The starting design was a nanobody that sat against a mostly helical patch of a bacterial ComF family protein.

Target sequence: MPVFDRTFAGFIYSQPTQGLIQRFKFHGDLAAGRLLSTRLAEELQHSIREWPECMLPVPLHWLRQWRRGFNQAELIARDVAHALALEYQNVLKRTRATQSQSELPARQRAGNVRGAFSLRSVDQLPSHVALVDDVMTTGTTLNECARVLKNSGVERVDVWVVARA

Starting nanobody, numbered sequentially rather than by an antibody scheme: QVQLQESGGGLVQPGGSLRLSCAASGLTSSIYLMSWYRQAPGKERELVATTYSPDDLIQYADSVKGRFTISRDNAKNTVSLQMNSLKPEDTAVYYCNLFTLSSGIISEYWGQGTQVTVSS

Computed backbone of the complex, before any changes:
């Protein structure tokens, strides 16, 4: 059972959205990212009645971010925050490299991410935050991030993703 | 029925220039993303240039940066690629790609491609 509260998604993960996400994530197509973020922001404006105090992008491991040159979740968060006049913070970090969730059977995904995330040193987190990521499949990664946040005292953790499987 | 027609390809010597054009017809939705891709024989299709219509975001592949310029004419639903200082490695079939967004629905369209050959 996930510990995050509500999930909002711009799309169901299917074509042509699937191809557009792949262009953004794996081929550095930042314009594709901008389109996806525009749609997510539109959906959030339509659907949300209680706004979080800040957005928290799901981090990549520092080595993968260095090799790729960007974190797609952070770019989505930045574009959405700009469109919605919200703040975002990079308060989560990935403390160890993990296998891609798409490469693992579902029963192994929770164990793969346990202990993989921690908080950077911050004075105080707000009571209501939104995790931001590109795609949610099983939600295992998002659930581990939410566990870390709620263990630190955050009351409500919503999930904002471009696409949901 | 939406159709994309590329034009402007051909044979050119190294150092030369070509201008590709892609005209879209039959559209009933706004174009948000316009891109040029290319595919050389035996290679995967790769992004060359892309532009996001609602703002001025333009992005180029590193291999063409400074030599190629993407532009658009929204009134005519046309995207163009000015290709200068052409090299043999630019030889490929060039494809126009665009996405529309209407009422939360994204649609993708591809042209049939135009051949660019750079050879002495």
């Amino acid at each position: 059972m996930p510990v995050f509260d509500r999930t909002f998604a711009g799309f169901i993960y299917s074509q042509p959205t699937q191809g557009l996400i792949q262009r953004f994530k794996f081929h550095g197509d930042l314009a594709a990212g901008r389109l996806l973020s525009t749609r997510l922001a539109e959906e959030l404006q339509h659907s949300i009645r209680e706004w979080p105090e800040c957005m928290l992008p799901v981090p990549l491991h520092w080595l993968r971010q260095w090799r790729r040159g960007f974190n797609q979740a952070e770019l989505i968060a930045r574009d959405v925050a700009h469109a919605l006049a919200l703040e975002y913070q990079n308060v989560l970090k990935r403390t160890r490299a993990t296998q891609s969730q798409s490469e693992l059977p579902a029963r192994q995904r929770a164990g793969n991410v346990r202990g993989a995330f921690s908080l950077r040193s911050v004075d105080q987190l707000p009571s209501h935050v939104a995790l931001v990521d590109d795609v949610m499949t099983t939600g295992t990664t998002l659930n581990e991030c939410a566990r870390v946040l709620k263990n630190s005292g955050v009351e409500r953790v919503d999930v904002w993703v471009v696409a949901r499987a | 029925q939406v159709q994309l027609q590329e034009s402007g390809g051909g044979l050119v010597q190294p150092g030369g220039s070509l201008r590709l054009s892609c005209a879209a017809s039959g559209l009933t939705s706004s174009i948000y993303l316009m891109s040029w891709y290319r595919q050389a024989p035996g290679k995967e299709r790769e992004l060359v240039a892309t532009t996001y219509s609602p703002d001025d975001l333009i992005q180029y592949a590193d291999s063409v940066k400074g030599r190629f310029t993407i532009s658009r004419d929204n009134a005519k639903n046309t995207v163009s690629l000015q290709m200068n200082s052409l090299k043999p490695e630019d030889t490929a079939v060039y494809y126009c790609n665009l996405f529309t967004l209407s009422s939360g629905i994204i649609s993708e369209y591809w042209g049939q491609g135009t051949q660019v050959t750079v050879s002495s």

The binder's CDR1 lay against the target's Ala31, Ala32 and Leu35, while CDR3 reached target Phe11, Pro16 and Leu20. In CDR2, Asp55 formed a salt bridge with target Arg34. The binder's Ser35, Asn97 and framework Tyr37 hydrogen-bonded to target Arg23. All structures and effects described here came from prediction, not measurement.

The opening trial, S35Q, lengthened the CDR1 serine bonded to target Arg23. The binder was now predicted to bind less readily. Gln35 kept that hydrogen bond and added one to target Asp29, and binder Glu108 gained a salt bridge with Arg23. These gains did not explain the decline.

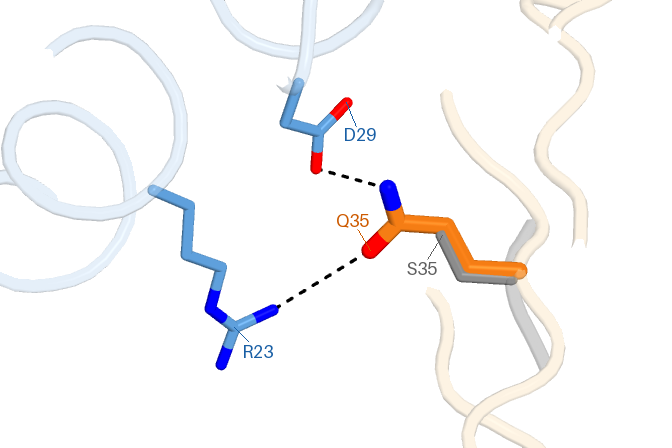
S35Q near target Arg23 and Asp29, with the old side chain gray, the new one orange and target residues blue. Each close-up shows one of several predicted models, with close polar atoms joined by dashes; the description keeps to bonds found in a majority of the models.

L33R replaced the CDR1 leucine resting on target Ala31, Ala32 and Leu35. For this variant, expected binding was far weaker than the starting design's. The binder took a different pose, with Arg33 bonded to the backbone of target Ala165 and near the like charge of target Arg164. The original nonpolar patch probably could not accommodate a charge.

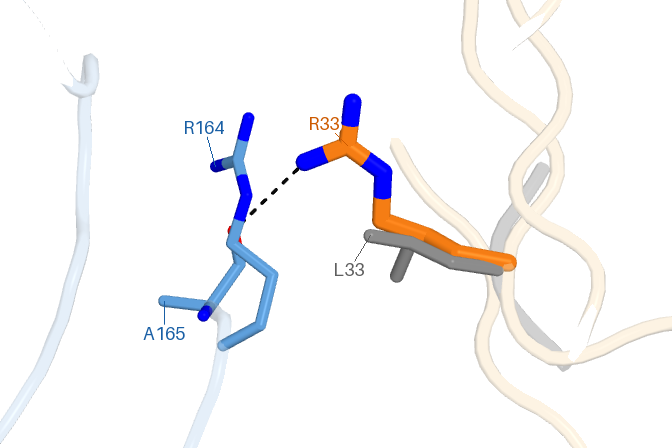
L33R near target Arg164 and Ala165, with the old binder laid onto the new pose.

Y32S+Y52D+I106S altered all three CDRs. The old residues all touched target Leu35; Tyr52 also met target Arg34 and Thr38, and Ile106 target Phe11 and Pro16. Predicted binding went down sharply, and no reliable pose emerged. Lost nonpolar surface was a plausible cause, though no single substitution could be blamed.

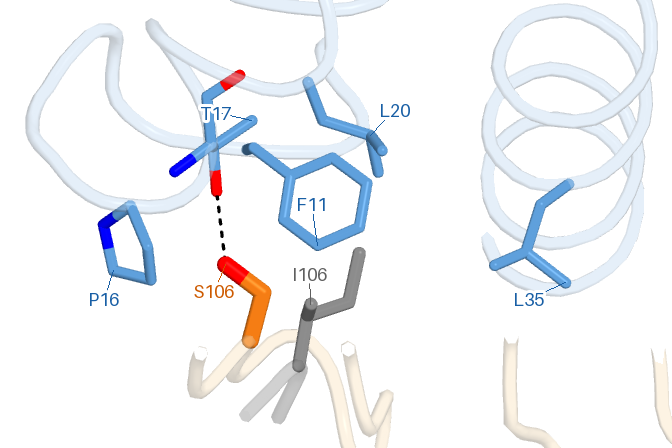
I106S with target Phe11, Pro16, Thr17, Leu20 and Leu35.

F99I exchanged the CDR3 ring lying on target Leu20 for a branched aliphatic chain. Modeling suggested that the binder gained affinity, and this variant became the current lead. Ile99 still touched Leu20, and binder Leu57 reached target Leu30, although binder Asn97 and Gln59 each lost a hydrogen bond. The smaller side chain may have let the surfaces settle together better.

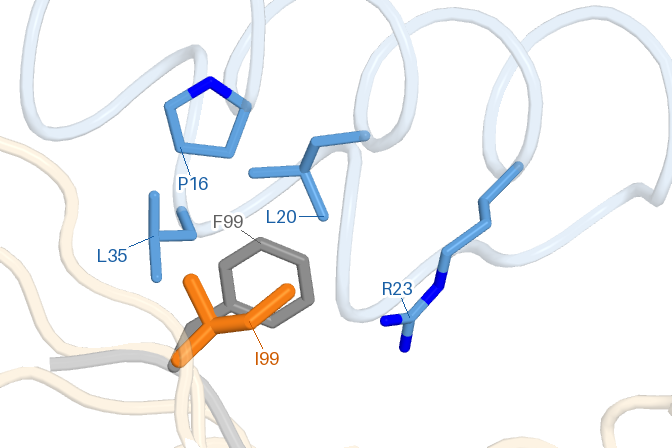
F99I with target Pro16, Leu20, Arg23 and Leu35.

P54S changed a CDR2 proline with no lasting target contact. Per the model, binding moved downward relative to the current lead. Ser54 made no stable contact either. Proline restricts the backbone, so it may have held the neighboring binding residues in place.

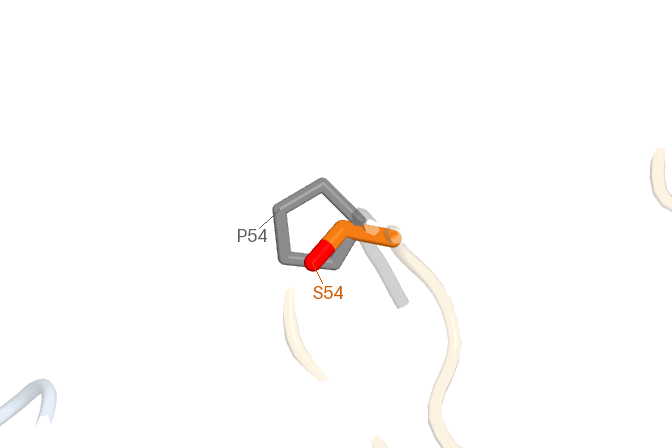
P54S, with no target residue close enough to draw.

L33F put a ring in place of the leucine on target Ala31, Ala32 and Leu35. The binder was predicted to bind about as before, and the lead stood. Phe33 kept those contacts and reached target Arg23. That arginine gained a salt bridge with binder Glu108 but lost hydrogen bonds from binder Ser35 and Thr50, so the changes may have canceled.

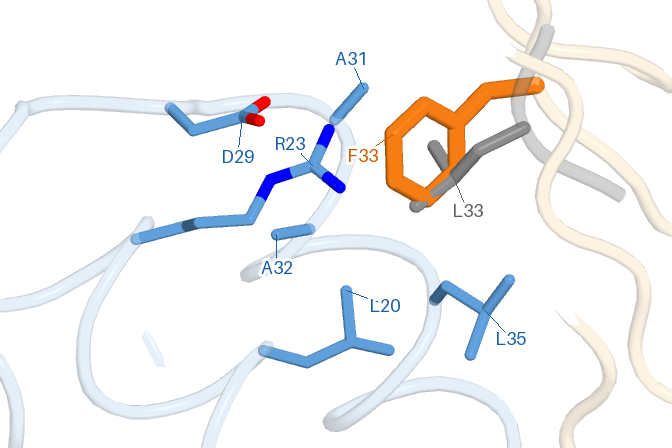
L33F with target Leu20, Arg23, Asp29, Ala31, Ala32 and Leu35.

I106L reshaped the CDR3 side chain then touching target Phe11, Pro16 and Thr17. Expected binding was stronger than the current lead's, and the substitution was carried forward. Leu106 retained those partners and added target Leu20, while binder Leu101 let go of target Leu35. Leucine branches farther from the backbone than isoleucine, which probably suited this largely nonpolar surface.

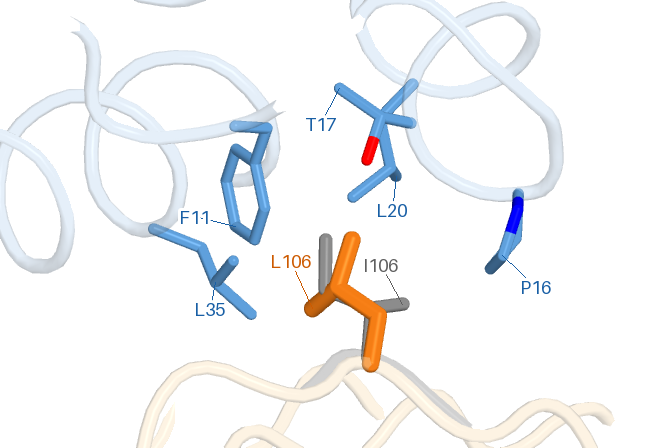
I106L with target Phe11, Pro16, Thr17, Leu20 and Leu35.

S102E placed a charge at a CDR3 position with no persistent target contact. Predicted binding stayed put, and the serine was kept. Glu102 likewise found no partner, presumably leaving its charge in solvent.

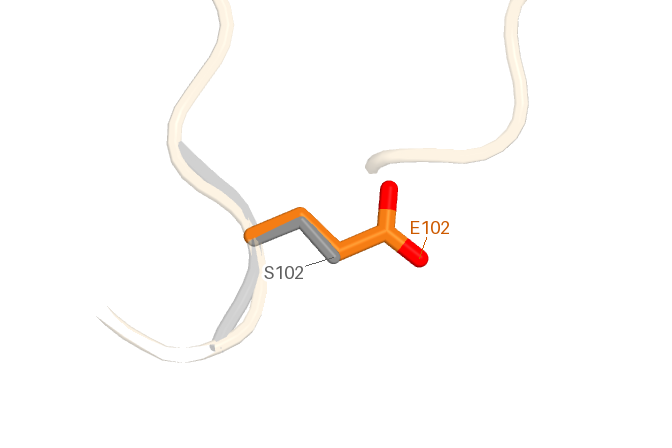
S102E, with no target residue near enough to show.

L101F enlarged the CDR3 leucine lying against target Phe11 and Arg39. Modeling suggested that the binder lost affinity. Phe101 kept both partners, and binder Ile31 also reached Arg39, but binder Tyr52 and Gln59 lost hydrogen bonds to target Thr38 and the Leu30 backbone. The ring may have nudged the binder out of register.

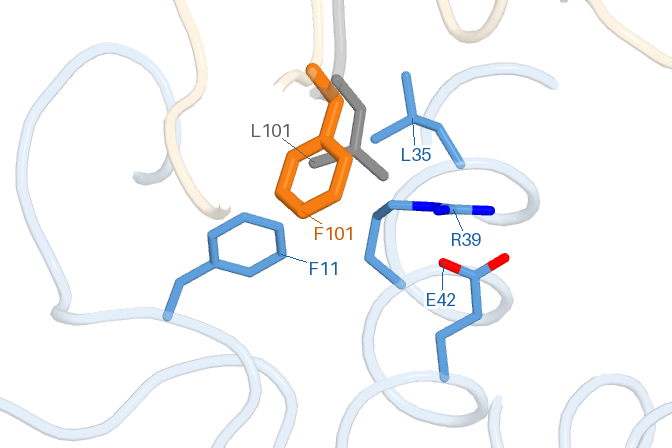
L101F with target Phe11, Leu35, Arg39 and Glu42.

L33I+M34R+L57R came next. Binder Leu33 had touched target Leu20, Ala31, Ala32 and Leu35, Met34 had no regular partner, and Leu57 in CDR2 lay on target Leu30, Ala31 and Arg34. Per the model, binding moved downward. Ile33 kept only Ala31 and Leu35, the binder's new Arg34 made no steady contact, and Arg57 sat near the target's Arg34. Poorer packing and charge repulsion could both have contributed.

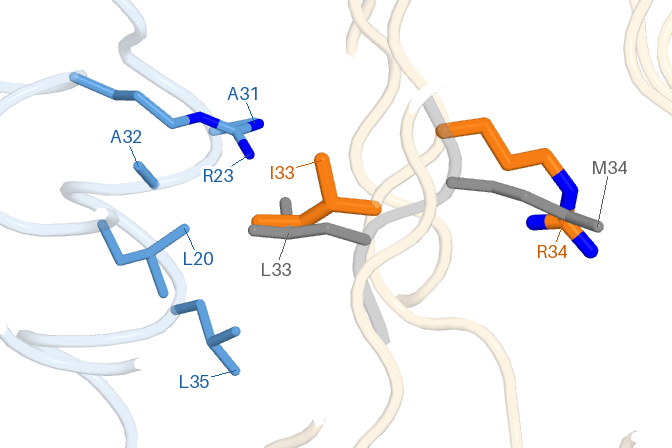
L33I and M34R with target Leu20, Arg23, Ala31, Ala32 and Leu35.

T50H+I99W+L101Q changed a CDR2 threonine that bonded to target Arg23 and touched Ala31, along with the CDR3 residues on target Leu20 and on target Phe11 and Arg39. The binder was now predicted to bind far less readily, and it could not be placed with confidence. Crowding by the rings or the polarity of Gln101 might have been responsible, but their effects were not separated.

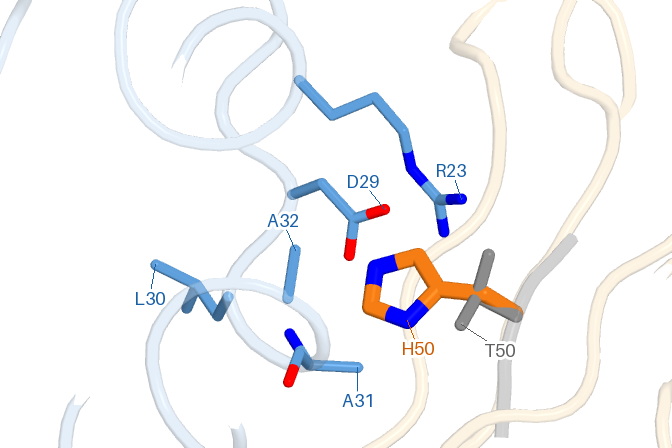
T50H with target Arg23, Asp29, Leu30, Ala31 and Ala32, the variant laid onto the earlier design's pose.

L33F was then tried on the lead containing Leu106, where Leu33 touched target Leu20, Ala31, Ala32 and Leu35. Expected binding was far weaker than the current lead's, with no dependable pose. Only I106L distinguished this background from the one that had tolerated the ring. With binder Leu33 and Leu106 both reaching Leu20, there may have been no room left. A substitution's effect can depend on its neighbors.

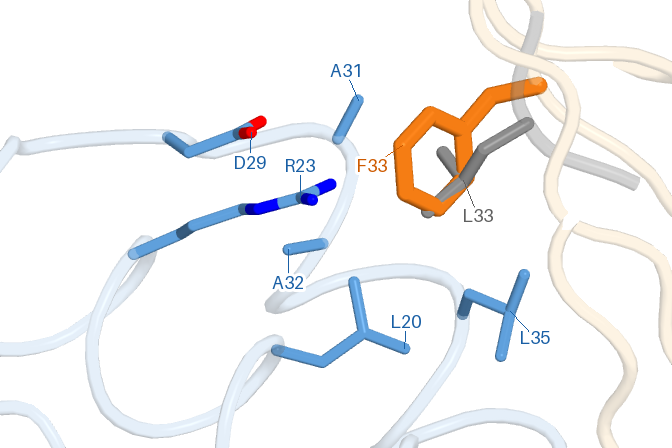
L33F with target Leu20, Arg23, Asp29, Ala31, Ala32 and Leu35.

D56G+Q59H+I99L combined CDR2 and CDR3 changes. Asp56 had no steady partner, Gln59 touched target Asp29 and bonded to the Leu30 backbone, and Ile99 lay on target Leu20. Predicted binding went up, and all three were carried forward. Gly56 made no lasting contact, His59 stayed against Asp29 without the backbone bond, and Leu99 added target Pro16. Binder Leu106 also reached target Leu35, and Glu108 reached Pro16. Fuller CDR3 packing was a plausible reason, but the credit belonged to the set.

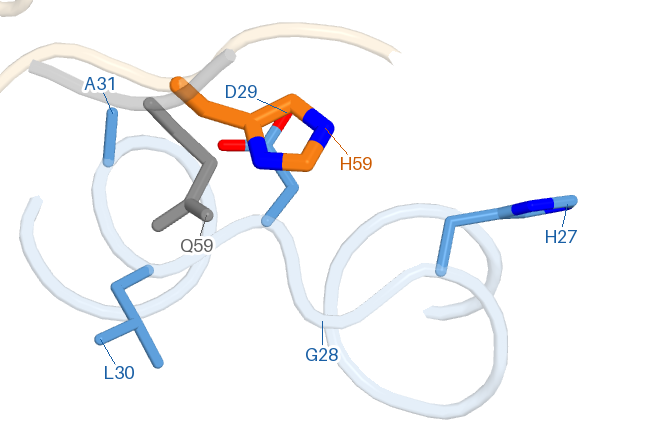
Q59H with target His27, Gly28, Asp29, Leu30 and Ala31.

L33S shortened the leucine now resting on target Leu20, Ala31 and Leu35. Modeling suggested that the binder lost a great deal of affinity. Ser33 only grazed target Arg23, and the pose shifted, breaking the salt bridge from binder Asp55 to target Arg34 and the bond from Tyr52 to target Thr38. The leucine had apparently anchored the binder's orientation.

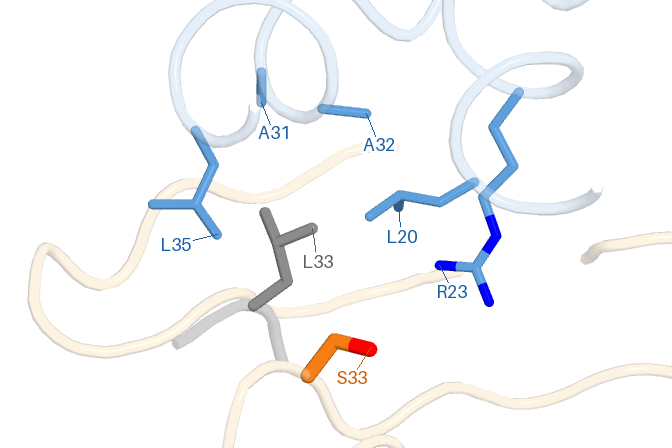
L33S with target Leu20, Arg23, Ala31, Ala32 and Leu35.

L33R+L57R+H59Y replaced that same leucine, the leucine on target Leu30, Ala31 and Arg34, and the histidine against target Asp29. Per the model, binding moved steeply downward, and no credible pose was found. This fit the earlier results with arginine at binder positions 33 and 57, although the individual contributions remained unknown.

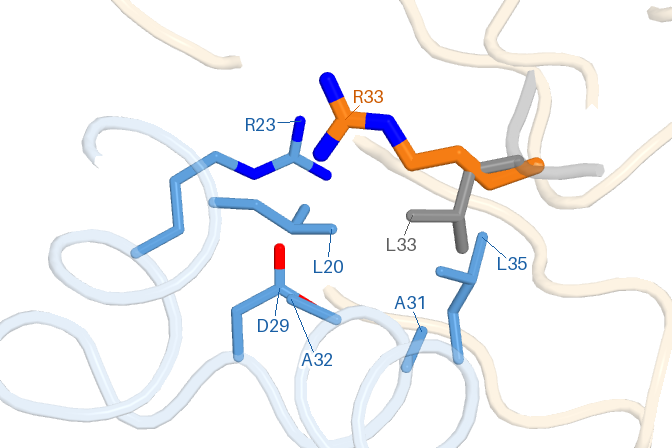
L33R with target Leu20, Arg23, Asp29, Ala31, Ala32 and Leu35, the variant laid onto the earlier design's pose.

Y52D, this time alone, removed the CDR2 ring that lay on target Arg34 and Leu35 and bonded to Thr38. The binder was predicted to bind much as before, so the lead was unchanged. Asp52 merely brushed target Ala31 and Arg34, but binder Leu33 regained target Ala32, Leu101 regained target Leu35, and Thr50 bonded to target Asp29. These adjustments may have compensated, suggesting that Y52D need not have caused the earlier triple variant's loss.

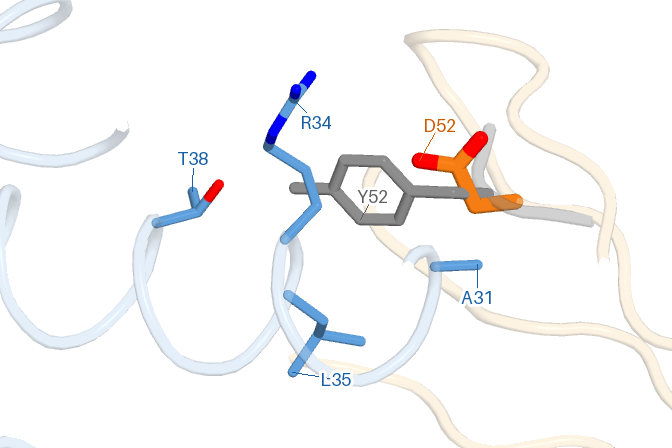
Y52D with target Ala31, Arg34, Leu35 and Thr38.

Y32F took the hydroxyl off a CDR1 tyrosine that only skimmed target Leu35. Expected binding was on par with the current lead's, and the tyrosine stayed. Phe32 made the same glancing contact, so the hydroxyl apparently contributed little.

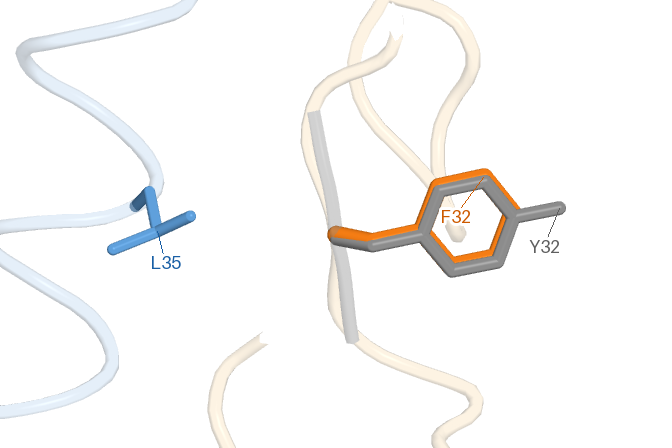
Y32F with target Leu35.

The best design overall carried D56G+Q59H+F99L+I106L relative to the start. It was predicted to bind far better than the starting nanobody, with a confidently modeled interface.

Final sequence: QVQLQESGGGLVQPGGSLRLSCAASGLTSSIYLMSWYRQAPGKERELVATTYSPDGLIHYADSVKGRFTISRDNAKNTVSLQMNSLKPEDTAVYYCNLLTLSSGILSEYWGQGTQVTVSS

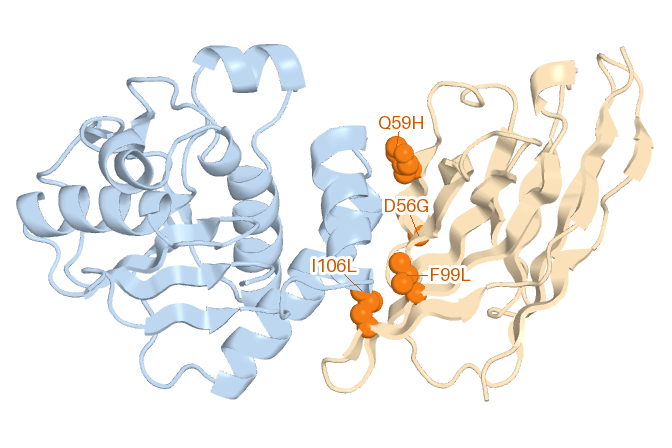
The whole final complex, with the target pale blue, the binder pale orange and side chains differing from the start as orange spheres.

For this target, the predictions favored a nonpolar core of well-fitted, medium-sized side chains. Binder Leu33 covered target Leu20, Ala31 and Leu35, and no replacement improved on it. Leucines at binder positions 99, 101 and 106 covered the surface around target Phe11, Pro16 and Leu20. Around that core, binder Ser35, Tyr37 and Thr50 hydrogen-bonded to target Arg23, Asp55 and Leu57 met target Arg34, and His59 lay against target Asp29. Proline was preferred to serine at binder position 54, while positions 32, 52 and 102 each tolerated a single substitution.

The predictions argued against a charged or small polar residue at binder position 33, against lengthening Ser35 to glutamine and, less certainly, against arginine at position 57 beside the target's Arg34. Above all, they favored leucine-sized side chains over aromatic rings at binder positions 33, 99 and 101.